Our target was a GH32 C-terminal domain-containing protein from Streptococcus, or possibly one domain of it: MNYNGVIKGESVTIKGIEGRQIDLDIKLLGGDFESFVIDFGVSDSTYTRFLYNKKQGTLEVDRTYSGLTSDLNCQRKMFVGSSDELELHFVLDKFSIELFVNDGEKTMTTEIQTPLASNGIRFNSLGEAKVTIEKHDIVIA

Our starting point was a minibinder of 65 residues: SRRRYVRLRALRPYGFTADGDISLEELRRHPEVESVRPLRYGDRDFALIRFRSETSVLVPLIEEQ

Modelled complex:
Amino acid sequence: MNYNGVIKGESVTIKGIEGRQIDLDIKLLGGDFESFVIDFGVSDSTYTRFLYNKKQGTLEVDRTYSGLTSDLNCQRKMFVGSSDELELHFVLDKFSIELFVNDGEKTMTTEIQTPLASNGIRFNSLGEAKVTIEKHDIVIA
Amino acid sequence: SRRRYVRLRALRPYGFTADGDISLEELRRHPEVESVRPLRYGDRDFALIRFRSETSVLVPLIEEQ
């Protein structure tokens, strides 16, 4: 499944972009956005949030609402660079999210305990973000 | 540095009919392969192979002997 468009505003969903065992390659290609957010494992009460702050050049994961019961390390931040263009390659498996930024120049592995039925994916963008998204289903061979 | 491979028999559902192993570099050149990325899942290393058919396959990694 491929998407090419502009994301702006809160709680944006894209038909066909959902799941817990998927390969999701997101390319930010331009726009005047200040921040770009993707949430995984979305339900009424859960999400795991990845936030890119363009001015700071930082990417932060927040696992607070990911179903964790005893984890004190709910937030991590890393520097990925300030740019209008950025590749975010997410590899989801049931209870993990791996992120590769710009063909793996930076990486982040996040463990979650989100119930598998909570499979939503949503976006937020402060300002306009021009994106492409390629979604693949994952097969373990 | 050591080269990394996958077993071709794991890729038979995706049209690879030969026996033996294929390097990640050779996989990246295959016309049906969009990208190949090593990653660790659990206690084991895999190659994530993104096919143009919109399927991604995790195949166990093998290091050069």

The site was a surface made mostly of strands, where acidic target residues such as D23, D103 and E134 lay alongside hydrophobic ones such as V91, F100 and I140. The binder's fifth strand paired with the target's last, with binder S56 and L58 making backbone hydrogen bonds along target D137, V139 and A141. From neighbouring strands, binder R37 formed a salt bridge with target D103, and binder R50 did so with target D23 and E134.

Every structure and outcome here was computed, and none was measured in an experiment. Each trial made substitutions in the parent, the best design up to that point, and was compared with it.

The first trial applied R4E/V59T, and predicted binding went up. Binder position 4, in a loop, had no lasting contact with the target either way. On the fifth strand, V59 had only grazed target A141, whereas threonine, similar in shape but carrying a hydroxyl, hydrogen-bonded to its backbone. Binder R37 also gained salt bridges to target D25 and E87. The threonine offered the more direct explanation, though it was never tried alone. This variant became the parent.

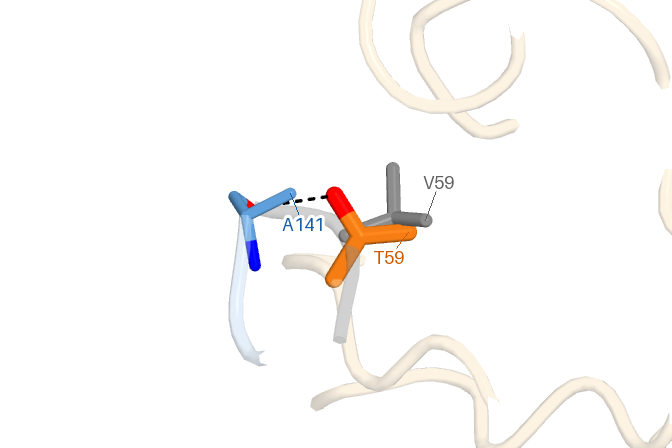
V59T beside target A141, with the old side chain in gray, the new one in orange and target residues in blue. In every panel, a dashed line is a polar contact in that particular model; the text follows the consensus of the predictions, so the two can differ.

With E34R/E54S, binding would probably have been badly compromised. On the third strand, R34 turned a like-charge encounter with target E134 into a salt bridge, but came close to the positive target K27. S54 kept the backbone pairing with target D137 and lost the hydrogen bond to target M1. Binder R37 also let go of target D25. Fixing one charge mismatch had apparently created another.

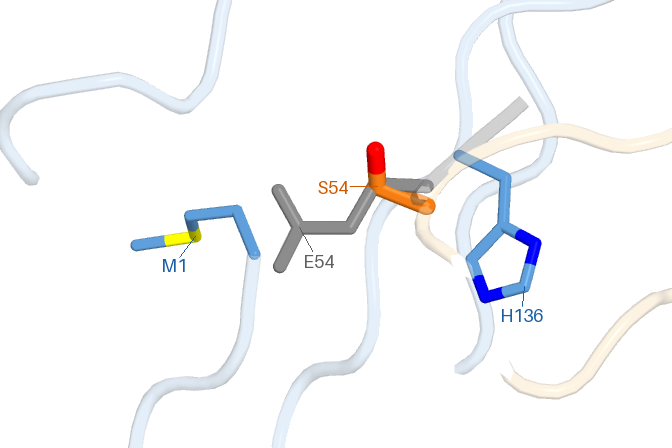
E54S, shown with target M1 and H136.

Next came E54L/T55Y: a probable large impairment. Binder E54 had bonded to target M1 and D137, while T55 only brushed target H136 and D137. The variant could not be placed on the target with confidence. Larger, more hydrophobic groups may have suited this polar end of the pairing strand poorly.

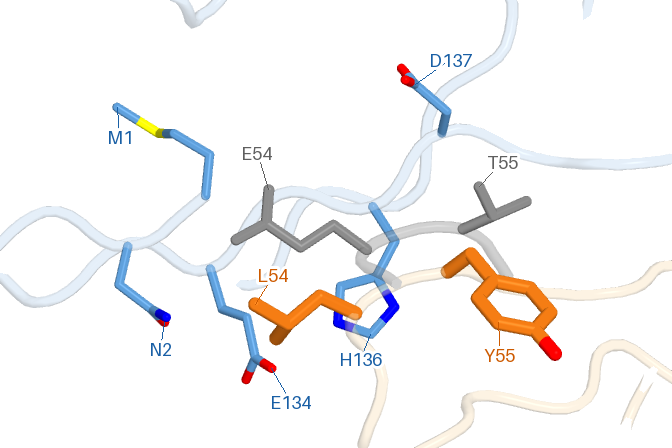
E54L/T55Y near target M1, N2, E134, H136 and D137.

Checked in silico, R50E/E54R looked like a severe downgrade. From the fourth strand, binder R50 had bridged to target D23, D25 and E134 and hydrogen-bonded to H89. Glutamate would put a negative charge among those acids, a plausible reason why no reliable pose emerged, although the charge at binder position 54 had been reversed too.

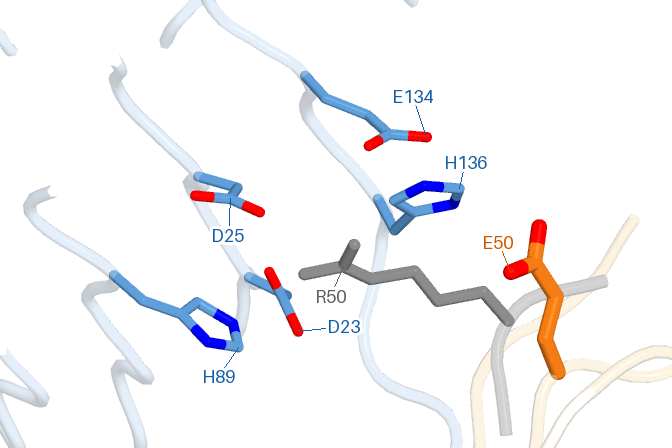
R50E among target D23, D25, H89, E134 and H136.

Between the parent and T55S/V57G, the better predicted binder was the parent, by far. Binder T55 and V57 had only skimmed the target's last strand, so lost contacts hardly explained the lack of a dependable pose. Both are beta-branched residues that favor strands, and replacing them, especially with flexible glycine, may have loosened the binder's pairing edge.

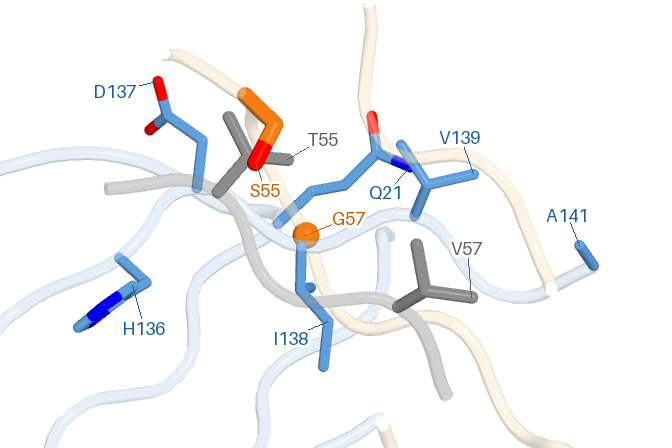
T55S/V57G laid onto the parent's pose, with target Q21, H136 to V139, and A141.

When R40E/S56N was applied, predicted binding fell sharply. Binder R40 had made only glancing contact with target F100. S56 was central, hydrogen-bonding to target D23 and resting against I138 while its backbone paired with D137 and V139. The variant found no convincing pose, perhaps because asparagine did not fit where the small serine had.

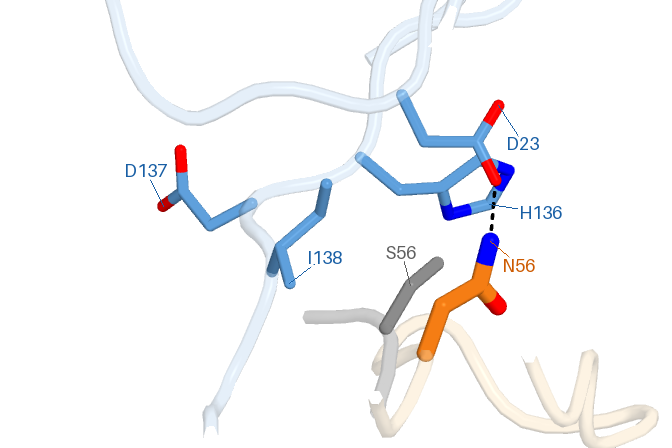
S56N with target D23, H136, D137 and I138.

Had we adopted R37Y/E54Q, binding would probably have suffered greatly. On the third strand, tyrosine still lay against target H89, but it could not reproduce the arginine's salt bridges to target D25, E87 and D103. Q54 kept the bond to target M1 and lost the backbone pairing with D137. Either loss could have mattered.

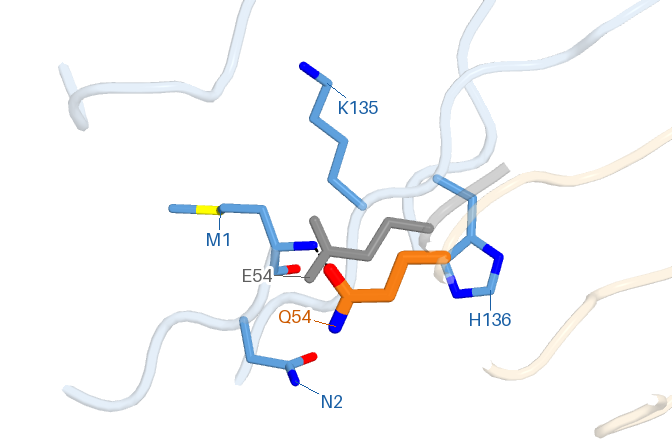
E54Q with target M1, N2, K135 and H136.

For L48E/L58V, the forecast was a major impairment, with no trustworthy pose. Binder L48, on the fourth strand, had rested against target D23, so glutamate would set acid beside acid. Binder L58 had covered target I138 and I140, which the shorter valine might struggle to reach.

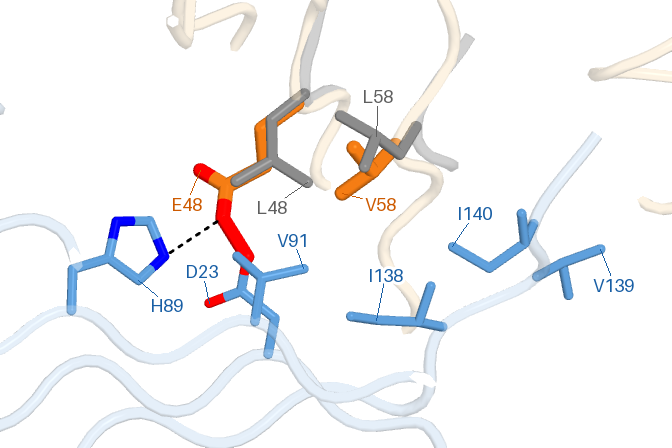
L48E/L58V with target D23, H89, V91 and I138 to I140.

We checked S1G/L39I computationally, and it looked like a downgrade. Binder position 1 had no stable contact before or after. On the third strand, isoleucine leaned on target F100 just as leucine had, so the contacts did not explain the decline.

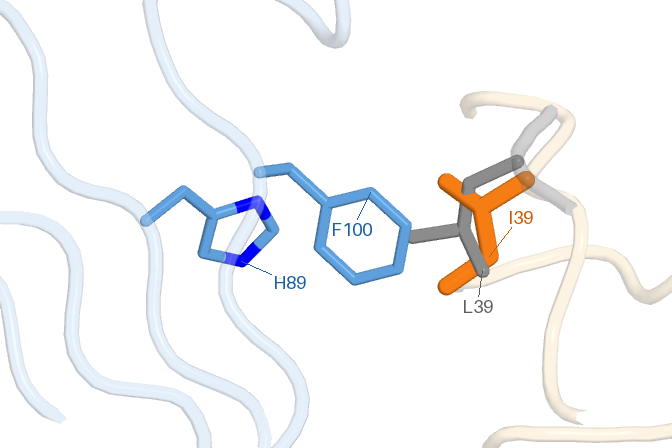
L39I beside target H89 and F100.

Of the parent and E54D/L58A, the parent was predicted to bind much better. Aspartate shortened the binder side chain near target M1, and alanine removed most of the one covering target I138 and I140. The pose was again uncertain. Both attempts to shrink L58 had now fared badly, consistent with a need for hydrophobic bulk, though each had a companion substitution.

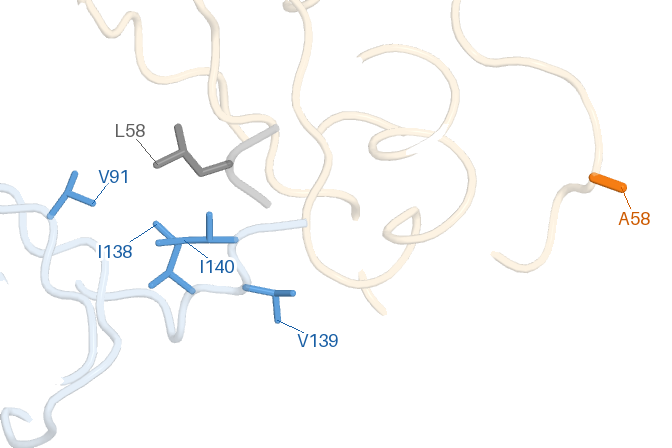
L58A laid onto the parent's pose, with target V91, I138, V139 and I140.

Applying R37W/E54D sent predicted binding steeply down. Binder D54 preserved the glutamate's bonds to target M1 and D137, which directed suspicion toward position 37. Tryptophan lay against target H89, F100 and D103 but gave up the salt bridges. As with tyrosine, an aromatic ring seemed a poor exchange for positive charge on this acidic patch.

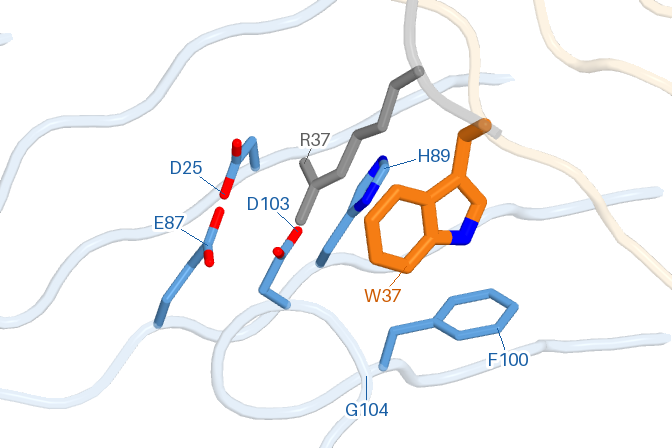
R37W with target D25, E87, H89, F100, D103 and G104.

With G42R/E54R, binding would probably be improved. Binder G42, in a loop, had scarcely reached target E98. Arginine there formed salt bridges with target E98 and E111 and a hydrogen bond with S96. R54 gave up the bond to target M1, but lay against H136 and kept the pairing with D137. The new salt bridges were the likelier source of the gain, though neither substitution was isolated. Finding E54R acceptable here also pointed to R50E as the earlier problem. This variant became the parent.

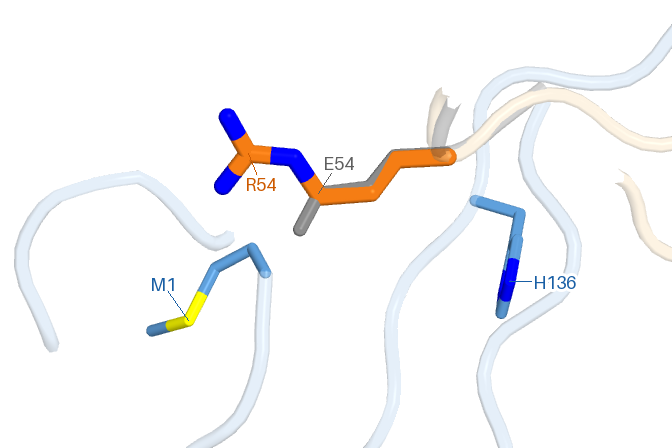
E54R with target M1 and H136.

Then A10V/R42V: probably a large loss of binding. In the first helix, V10 made firmer contact with target A141 than alanine had. V42, however, had no lasting target contact, and binder R37 lost its bridges to target D25 and E87. With R54 still present, this supported a role for R42, although A10V might have contributed.

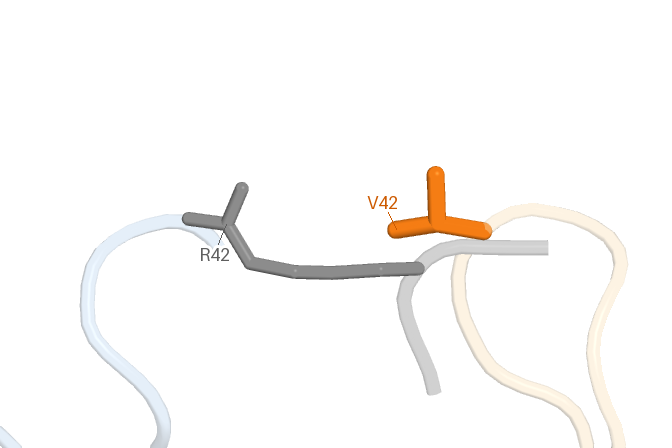
R42V, with the parent laid onto the variant's pose.

In silico, L39F/R54H came out as a downgrade. Binder F39 kept target F100 and traded H89 for V91 and E98, while H54 added hydrogen bonds to target M1 and N2. Yet binder R37 again lost target D25 and E87. The new contacts apparently did not make up for disturbing those salt bridges.

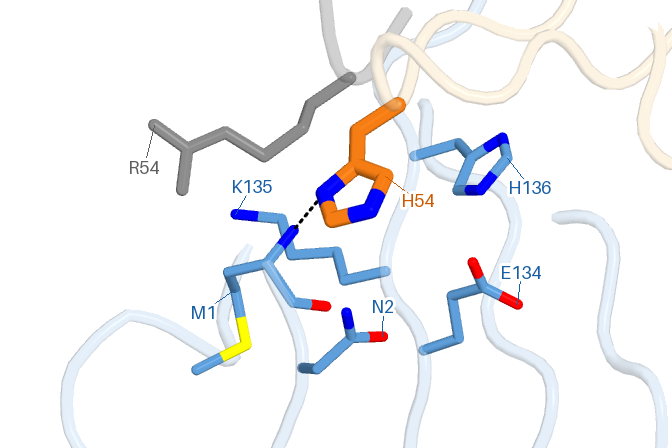
R54H with target M1, N2, E134, K135 and H136.

Comparing the parent with L48Y/R54N, the prediction strongly preferred the parent. Tyrosine placed a large ring where binder L48 had met target D23, and asparagine replaced the long side chain lying on target H136. Crowding at position 48 was one possibility, but without a reliable pose the cause stayed open.

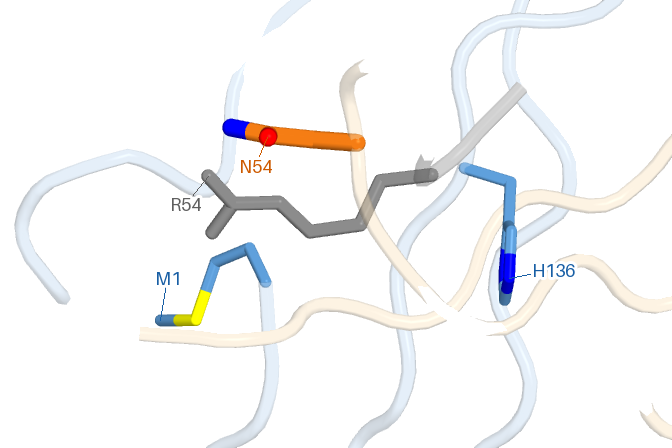
R54N laid onto the parent's pose, beside target M1 and H136.

When Y14L/E34Q was applied, predicted binding stayed about flat. Binder Y14, in a loop, had only brushed target V139, and leucine made no steady contact. Q34 removed the like charge near target E134 and hydrogen-bonded to it, but gave up the bond to target H136. The exchange seemed roughly even, and the parent was kept.

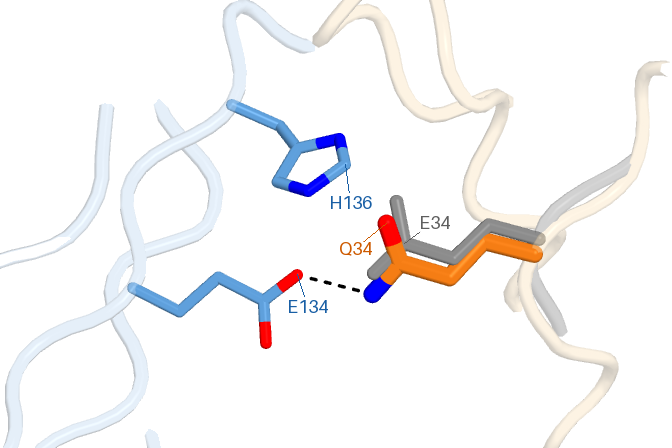
E34Q with target E134 and H136.

If Y41I/S56T were made, binding would probably be much weaker. Binder T56 kept the serine's contacts and added a hydrogen bond to target H136. On the third strand, however, Y41 had spanned target E98 and I140, whereas isoleucine touched only D93. Losing the ring's reach looked the likelier cause, though the extra methyl at position 56 could not be cleared.

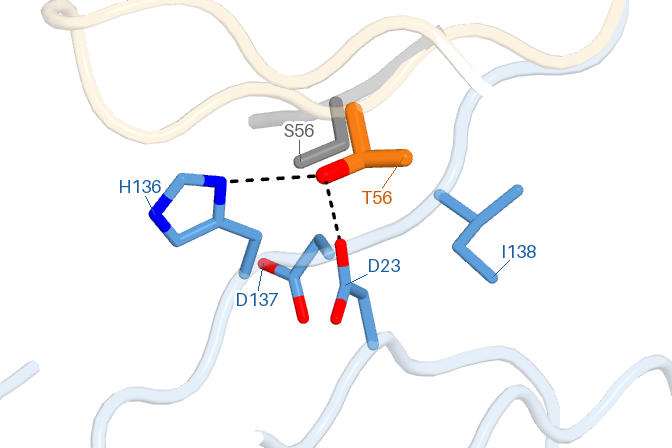
S56T with target D23, H136, D137 and I138.

For R50G/S56A, the outlook was a heavy impairment. The binder settled in a different pose, in which G50 had no steady contact and A56 merely grazed target D93. Both of the original side chains had bonded to target D23, and removing them together probably released an anchor for the strand pairing.

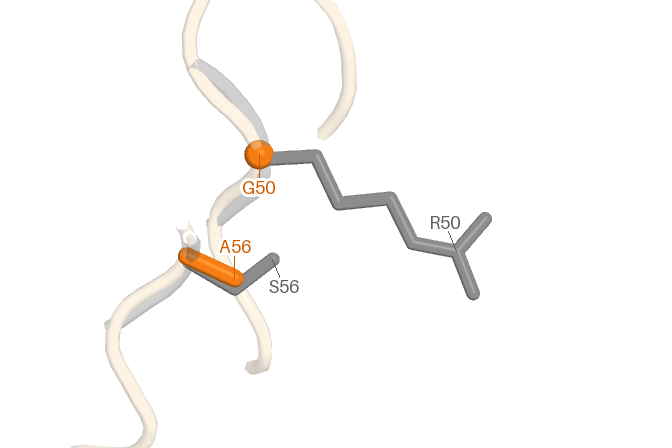
R50G/S56A, with the parent laid onto the variant's pose.

Checked by computation, L48H/S56I looked like a large downgrade, and no pose was dependable. Histidine changed the shape and polarity of the binder residue resting on target D23. Isoleucine, bulkier than serine and lacking its hydroxyl, could not have kept the side-chain hydrogen bond to that same aspartate.

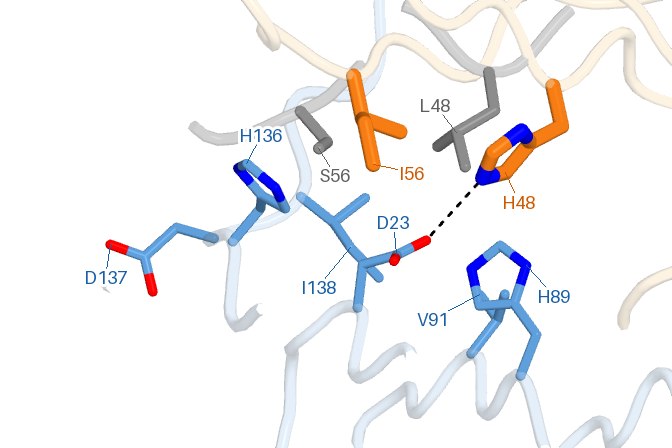
L48H/S56I with target D23, H89, V91 and H136 to I138.

The best design overall carried R4E/G42R/E54R/V59T. It was predicted to bind far better than the start, with a confidently modelled interface: SRREYVRLRALRPYGFTADGDISLEELRRHPEVESVRPLRYRDRDFALIRFRSRTSVLTPLIEEQ

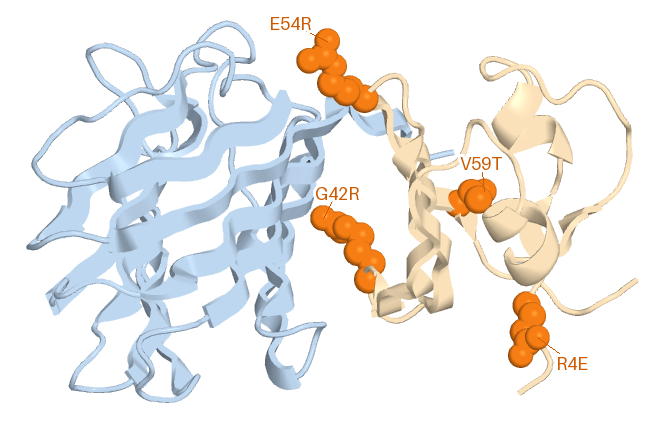
The final complex, with the target in pale blue, the binder in pale orange and side chains that differ from the start as orange spheres.

So what did this target want? Remembering that substitutions always came in pairs, the predictions favored positive charge facing its acids: binder R37 at target D25, E87 and D103, binder R50 at target D23, D25 and E134, and binder R42 at target E98 and E111. They also favored an intact pairing strand, with a small serine at 56, strand-forming residues at 55 and 57, a full leucine at 58 and a threonine at 59 to bond with target A141. Binder L39, Y41 and L48 supplied the surrounding packing. Position 54 accommodated glutamate or arginine, and 34 glutamate or glutamine.

The predictions argued against replacing the arginines at 37, 42 and 50, placing acids near target D23, enlarging S56, trimming L58 or putting glycine in the pairing strand. Extra contacts were not favored when they came at the expense of the salt bridges.